Client: The target is a four-helix bundle protein from Helicobacter, or possibly one domain of it: MERHKSPKELENESNIEKLKAEVLEMYAKEREREREKAIENYFSQKDLKFVNEYIVFLTQLNLYLNHFPRHEKFALSSQIRNRAYEVYELMIQSRKKWHKKTSLTNLDMSLELLKMDIYLAYKLGYFDYSKECKEGIKGAKRYGILQLMLSKIGAQVGAWIKVARENENW

The starting design is a 66-residue minibinder: QELTLESFLEKFEELTGVSSESLSEEFKDQLEEMVNFLNKEGVISMDDFSEEDYQTIVQALVEGLQ

Modelled complex:
């Protein structure tokens, strides 16, 4: 009961298979474009995450700086705040530049100087304010929290430097 | 309760519902350095930490997990 297929039926089946192959190729190309967009979106989110983490640190730092002695307003308080903004600017600069050696080296150095200025403020007792807590303990907690945030940020800068050194953009 | 890396991580997991095992070893080392510093400075009890202190650190951890 099987009949031979006509020349027209064989031609139609060949055209259908060719169309199926074209559709599969179009679908594969679309999936590749979607993968490329997802990769680009991931990198964009990572950059925003790093900057947002630093902004969280800045926010916390500024809350503590507002309680420093008034005689430091145009001295250590101002110096710490200005260095913190310089670090932020160097992060942005390092994202923009292709050859990253100078900007990342400056970022790493500026971050270290910021850490040292904040440590100095701790040793001078400038985090020891408020009557709500045992003296010294509250200052140690405030500095410890900032040190943790800075250690995490510093690790990310270090990783960035390592990747840049291994690439042609150092 | 004494302030240790273990008791701190238990509190973090209690507050967030997120397993401490999802945290990187590097970040756990950084947390341990903070706890050790605090112990040396006389912060030796979990009761020495305010809810605000925990919230600040948890926010930093959430940013790092994303």
């Amino acid at each position: 009961m099987e009949r031979h297929k006509s020349p027209k039926e064989l031609e139609n089946e060949s055209n259908i298979e060719k169309l199926k192959a074209e559709v599969l190729e179009m679908y594969a190309k679309e999936r590749e474009r979607e993968r490329e967009k997802a990769i680009e979106n991931y990198f964009s989110q990572k950059d925003l995450k790093f900057v947002n983490e630093y902004i969280v640190f800045l926010t916390q730092l500024n809350l503590y700086l507002n309680h420093f002695p008034r005689h430091e307003k145009f001295a250590l308080s101002s110096q710490i705040r200005n260095r913190a903004y310089e670090v932020y600017e160097l992060m942005i600069q390092s994202r923009k530049k292709w050859h990253k050696k100078t900007s990342l080296t400056n970022l790493d150095m500026s971050l270290e100087l910021l850490k040292m200025d904040i440590y100095l403020a701790y040793k001078l007792g400038y985090f020891d304010y408020s009557k709500e807590c045992k003296e010294g303990i509250k200052g140690a907690k405030r500095y410890g929290i900032l040190q943790l945030m800075l250690s995490k940020i510093g690790a990310q800068v270090g990783a960035w430097i390592k990747v840049a050194r291994e690439n042609e953009n150092w | 309760q004494e302030l240790t890396l273990e008791s701190f991580l238990e509190k973090f997991e209690e507050l967030t519902g997120v397993s401490s095992e999802s945290l990187s070893e590097e970040f756990k080392d950084q947390l341990e350095e903070m706890v050790n510093f605090l112990n040396k400075e006389g912060v030796i009890s979990m009761d020495d930490f305010s809810e605000e202190d925990y919230q600040t650190i948890v926010q930093a951890l959430v940013e790092g997990l994303q």

Where do they meet?

Consultant: On the target's helices. The binder's second helix lies along target A140, Y143, G144, L148 and S151, and reaches Y122. The following loop covers target I137 and K141, and the third helix meets K141, I145 and Q60. All structures and binding effects here are model predictions, so experiments might disagree.

Client: What do T56→Q and Q66→E do to the starting binder?

Consultant: The design ranks worse. Binder residue 56 trades target Q60 for I145, and the terminal residue loses its backbone hydrogen bond to target K49. Either could be responsible.

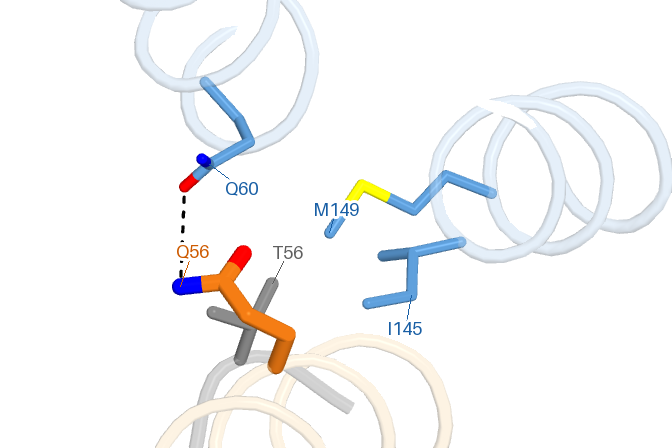
T56→Q near target Q60, I145 and M149, with the old side chain gray, the new one orange and target residues blue. Each close-up shows one of several predicted models, with close polar atoms joined by dashes; the text follows the consensus of the predictions, so the two can differ.

Client: And V43→D with I57→L?

Consultant: Predicted affinity falls sharply. Binder L57 still touches target I145, but D43 gives up valine's packing against target I137 and K141, and binder E41 loses target A140. A short, charged side chain is probably a poor cover for that greasy patch.

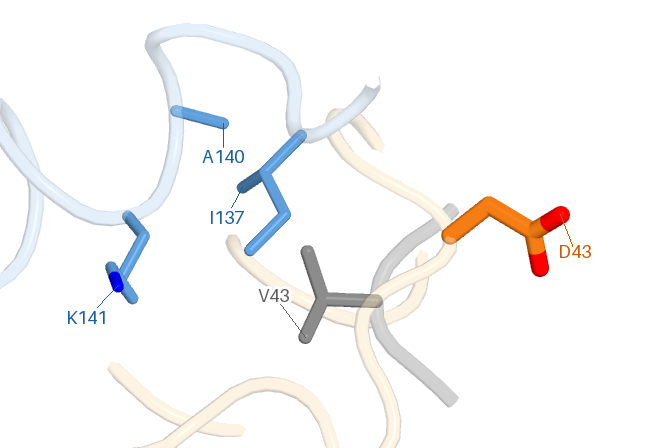
V43→D beside target I137, A140 and K141.

Client: How about E41→F, D53→R and T56→I?

Consultant: That design is far inferior by the score and has no reliable pose. Phenylalanine cannot make binder E41's hydrogen bond to target Y122, and arginine replaces binder D53's salt bridge to target K141 with a like charge. Both are plausible causes.

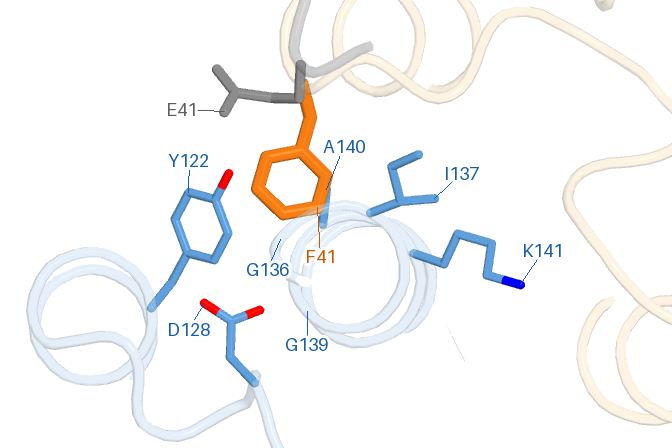
E41→F, overlaid on the earlier pose, near target Y122, I137 and A140.

Client: What about D53→S and E63→P?

Consultant: The pair is predicted to be strongly deleterious, and the binder's placement becomes uncertain. Serine cannot form the salt bridge to target K141. Binder E63 only grazes the target, but proline there could disrupt the third helix.

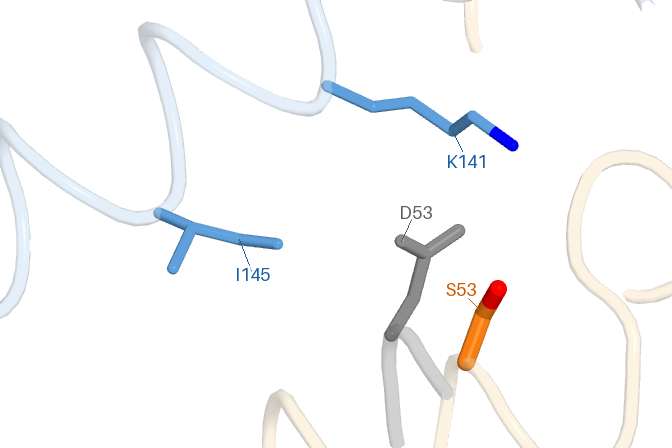
D53→S, overlaid on the earlier pose, beside target K141 and I145.

Client: Suppose the substitutions are Q30→E, E33→L and D53→L?

Consultant: It ranks much worse, without a dependable pose. The charge facing target K141 disappears again, as does the binder Q30 amide that bonds to the backbone of target S151. Binder E33 only brushes target Q147, so it has little contact to lose.

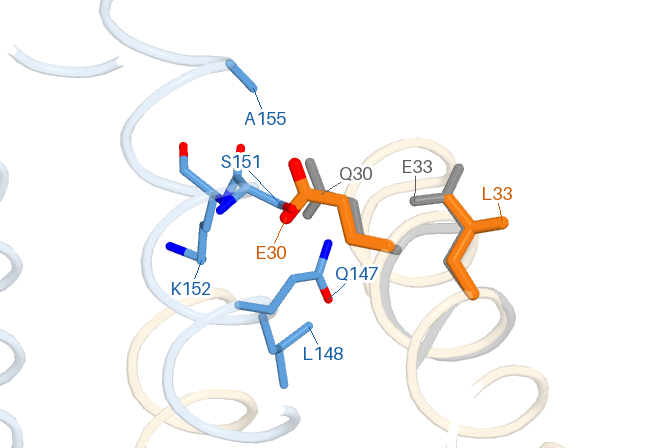
Q30→E and E33→L, overlaid on the earlier pose, near target Q147, L148 and S151.

Client: And Q30→L, E33→M and F37→L?

Consultant: Predicted affinity drops steeply, and no trustworthy pose emerges. In the current lead, F37 spreads across target Y122, A140, Y143 and G144. The small alanine and glycine leave room for a flat ring, which leucine may fill poorly, though the other substitutions could contribute.

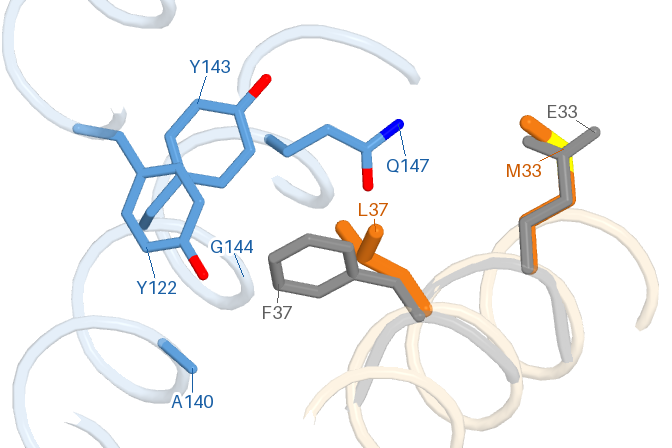
F37→L and E33→M, overlaid on the earlier pose, near target Y122, Y143, G144 and Q147.

Client: What happens with Q30→E and Q66→A?

Consultant: The design is inferior by the score. Binder E30 still rests on target S151, but a carboxylate cannot donate glutamine's hydrogen bond. Binder A66 loses the bond to target K49. The cost may come from either end.

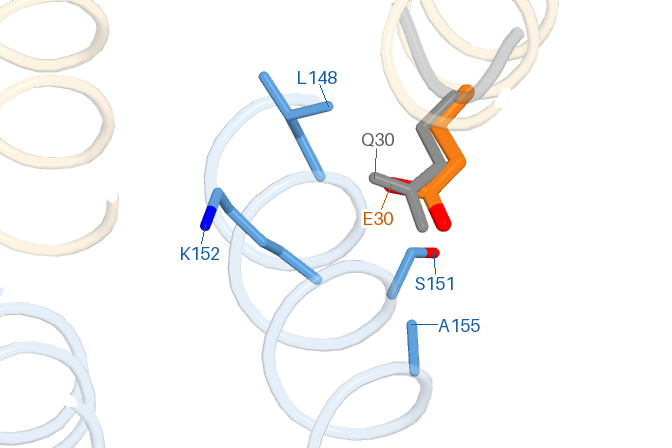
Q30→E beside target S151 and K152.

Client: How do Q30→M and G64→S fare?

Consultant: Predicted affinity rises, making this the current lead. Binder M30 also forgoes the bond to target S151, but packs against both S151 and K152, whose long carbon stem suits a flexible nonpolar partner. Where glycine had scant contact, binder S64 hydrogen-bonds to target K152 and, through a backbone bond, target E53. Both substitutions may help.

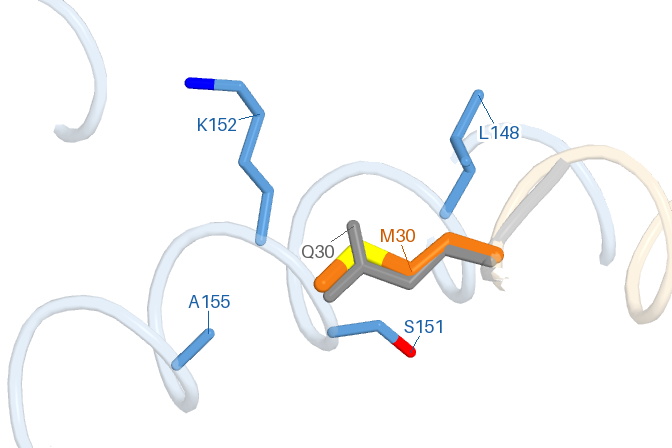
Q30→M beside target L148, S151 and K152.

Client: What about F27→K and F49→D?

Consultant: They are predicted to be highly deleterious, leaving the pose unresolved. In the current lead, F27 lies against target L148 and K152, and F49 against target K141. Both rings become charges, probably sacrificing nonpolar packing, and K27 may also repel target K152.

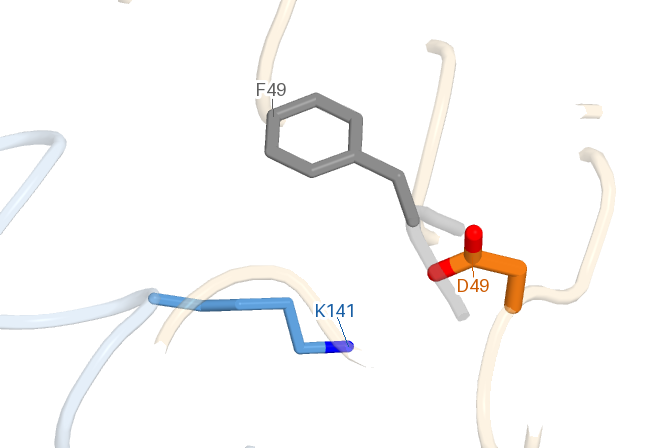
F49→D, overlaid on the earlier pose, beside target K141.

Client: And F37→Y with Q66→R?

Consultant: That ranks far worse. Binder Y37 gains a hydrogen bond to target Y122 but loses packing on A140 and G144, and binder S64 loses its bond to target K152. Binder residue 66 only skims target K49 either way. The hydroxyl may keep the ring from settling against the helix.

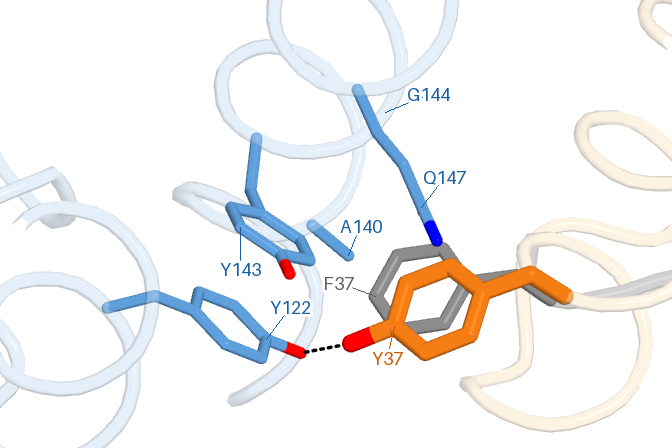
F37→Y among target Y122, A140, Y143 and G144.

Client: What comes of G42→K and F49→D?

Consultant: Predicted affinity falls a long way, with no convincing pose. Aspartate again replaces the ring against target K141, suggesting that an opposite charge cannot stand in for that packing. Binder G42 hardly touches target I137, but its flexibility may matter to the loop.

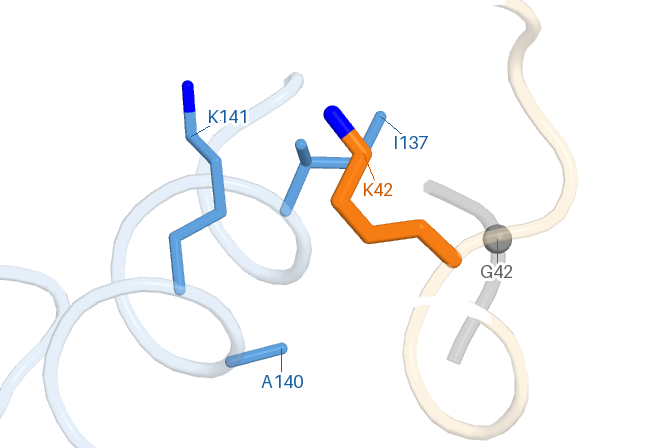
G42→K, overlaid on the earlier pose, near target I137, A140 and K141.

Client: How about E2→P and T56→I?

Consultant: This design is superior by the score and becomes the current lead. Binder residue 2 makes no lasting target contact before or after. Binder I56 keeps target Q60 but leaves I145, which binder M34 picks up. Isoleucine may suit the helix better than threonine, but the contacts do not clearly explain the gain.

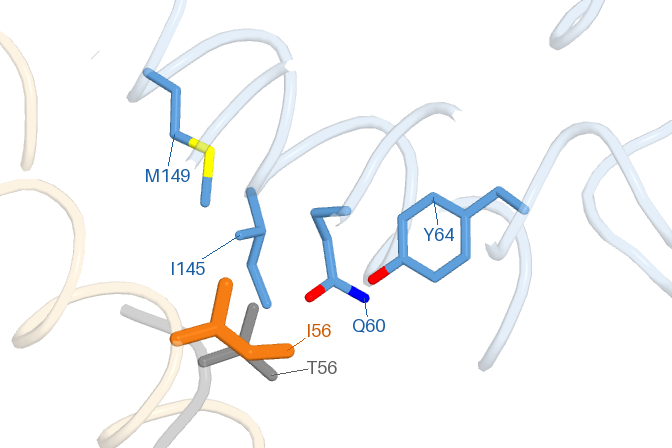
T56→I near target Q60, Y64 and I145.

Client: And S22→K, M30→Q and E63→L?

Consultant: It ranks worse. Binder Q30 recovers its bond to target S151 but loses K152, and binder M34 loses target I145. Binder residue 63 moves from target N52 to V56, S64 gains packing on target E53, and residue 22 stays off the interface. This hints that methionine is preferable at 30, without isolating it.

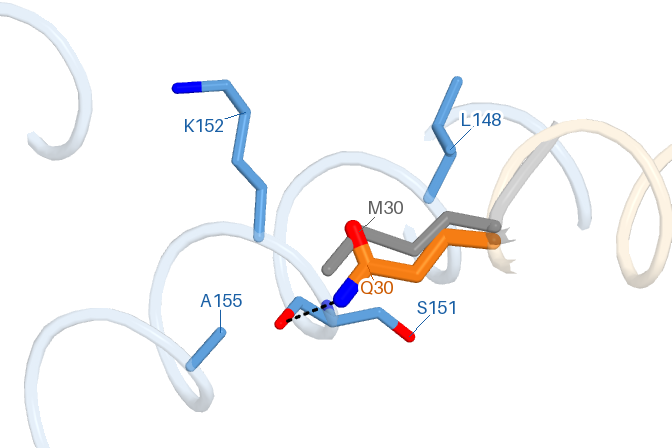
M30→Q beside target S151 and K152.

Client: What do D53→E, A60→D and E63→L do?

Consultant: Together they are predicted to be beneficial, and the design becomes the current lead. Binder E53 keeps the salt bridge to target K141. Binder D60 retains alanine's contact with target M149 and adds a salt bridge and a backbone hydrogen bond with K152. Binder L63 leaves target N52 for V56 and the target's E53, while S64 gains a backbone bond to target K49.

Some packing on target I145 and L148 is lost, but the new charge pair and nonpolar contact plausibly outweigh it. Since L63 also appears in the previous design, it is no guarantee of a gain.

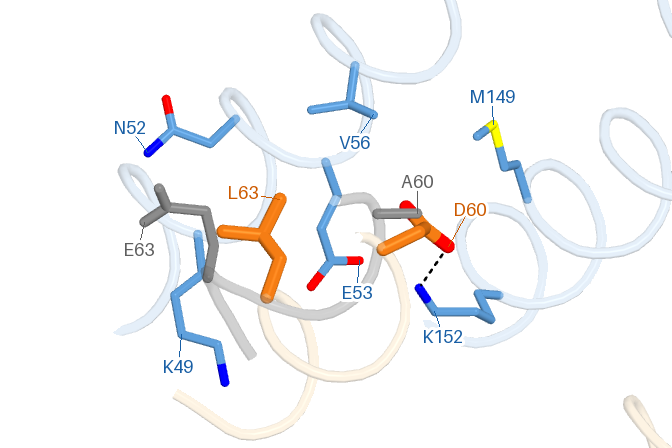
E63→L and A60→D near target E53, V56, M149 and K152.

Client: What about M30→T, F49→E and S64→N?

Consultant: The design is greatly inferior by the score, and its pose is uncertain. Threonine lacks methionine's reach toward target K152, another acid replaces the ring at target K141, and asparagine may not reproduce serine's bond to K152. Their effects cannot be separated.

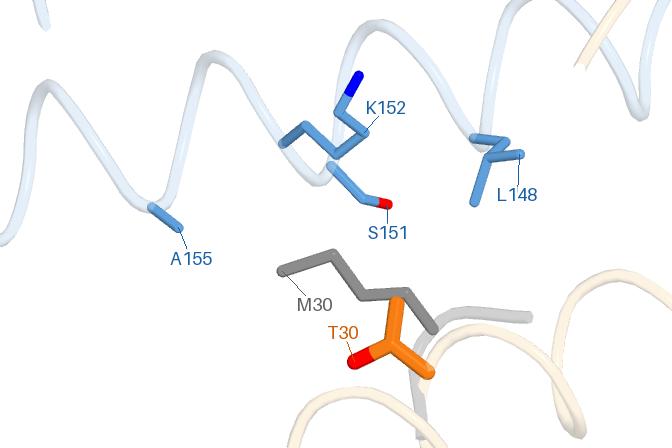
M30→T, overlaid on the earlier pose, near target S151 and K152.

Client: And D48→Q with L65→F?

Consultant: Predicted affinity falls heavily, with no settled pose. Binder D48 has a backbone hydrogen bond with target K141, and L65 only grazes target K49, so the contacts explain little. Aspartate might shape the loop, or the larger ring might crowd the binder's fold.

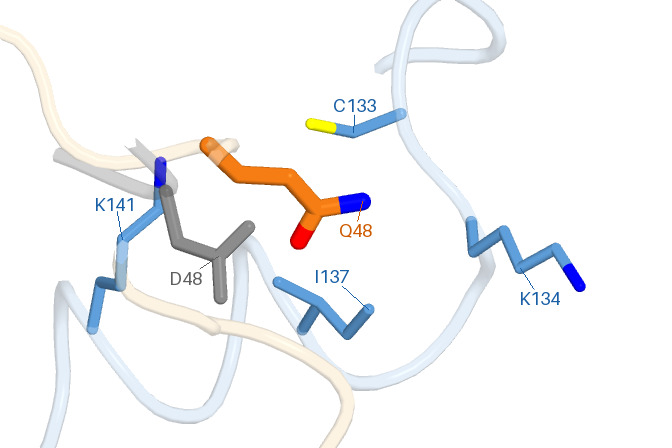
D48→Q, overlaid on the earlier pose, near target K134, I137 and K141.

Client: How do F37→L, E53→D and Q66→E fare?

Consultant: They rank much worse, and the binder shifts. Binder L37 holds only target Y143, losing Y122, A140 and G144. Binder D53 keeps the salt bridge to target K141 but not the packing, and residue 66 remains marginal. Since earlier leads accommodate D53, the missing ring is the likelier cause.

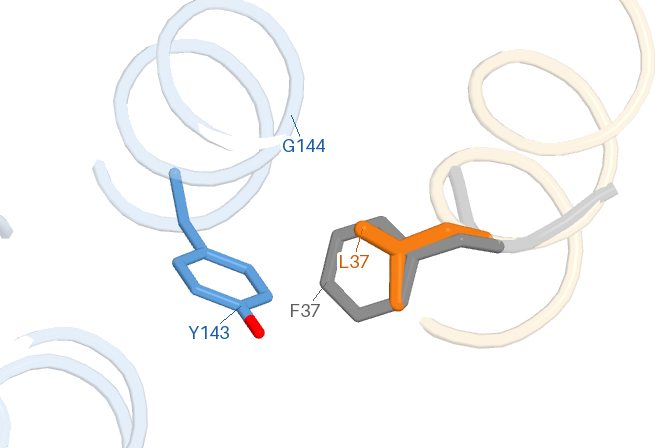
F37→L near target Y143 and G144, with the old binder overlaid on the new pose.

Client: And G42→L with E53→W?

Consultant: The pair is predicted to be severely deleterious, with no credible pose. Tryptophan removes the salt bridge to target K141 and adds considerable bulk, while leucine may strain the loop at the binder's glycine.

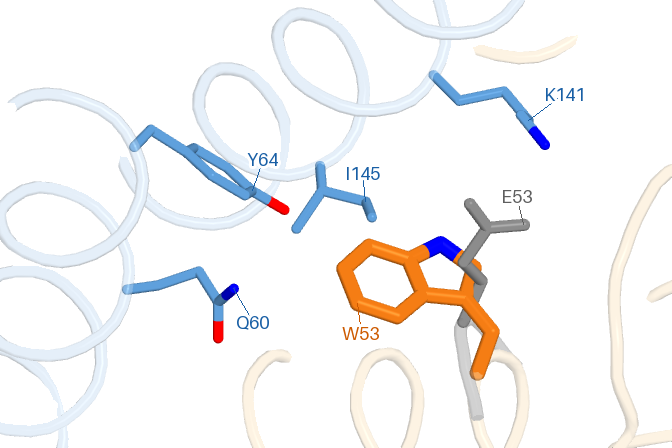
E53→W, overlaid on the earlier pose, near target Q60, Y64, K141 and I145.

Client: Which design is best overall?

Consultant: The one carrying E2→P, Q30→M, D53→E, T56→I, A60→D, E63→L and G64→S. It ranks far better than the start, and its predicted interface is confident: QPLTLESFLEKFEELTGVSSESLSEEFKDMLEEMVNFLNKEGVISMDDFSEEEYQIIVQDLVLSLQ

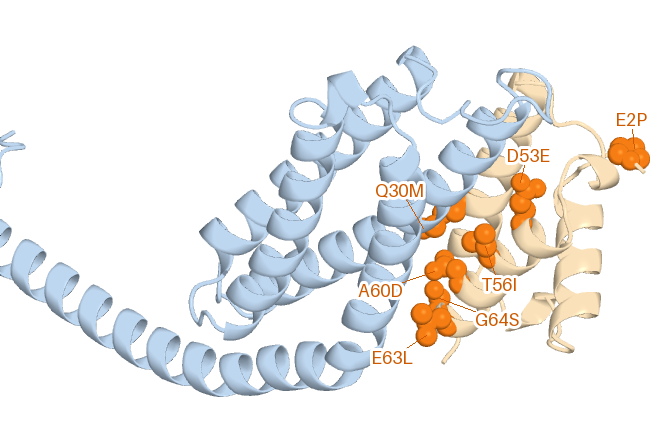
The final complex, with the target pale blue, the binder pale orange and side chains that differ from the start as orange spheres.

Client: So what does this target want from a binder?

Consultant: The predictions favor a nonpolar face on the second helix: binder F37 over target Y122, A140, Y143 and G144, flanked by L31, M34 and L38, with E41 bonding to Y122. Binder I56, I57 and L63 extend the packing to target Q60, I145 and V56, respectively.

They also favor giving each central target lysine both packing and polar partners. K141 takes binder V43 and F49, a backbone bond with D48 and an acid at 53. K152 takes binder F27 and M30, the D60 carboxylate and a hydrogen bond from S64.

The predictions disfavor designs with leucine or tyrosine at binder position 37, charges at 27, 43 or 49, no acid at 53, a replacement for G42, or proline at 63. Because every substitution comes with others, these preferences are inferences, best supported where the pattern recurs, at 37, 49 and 53.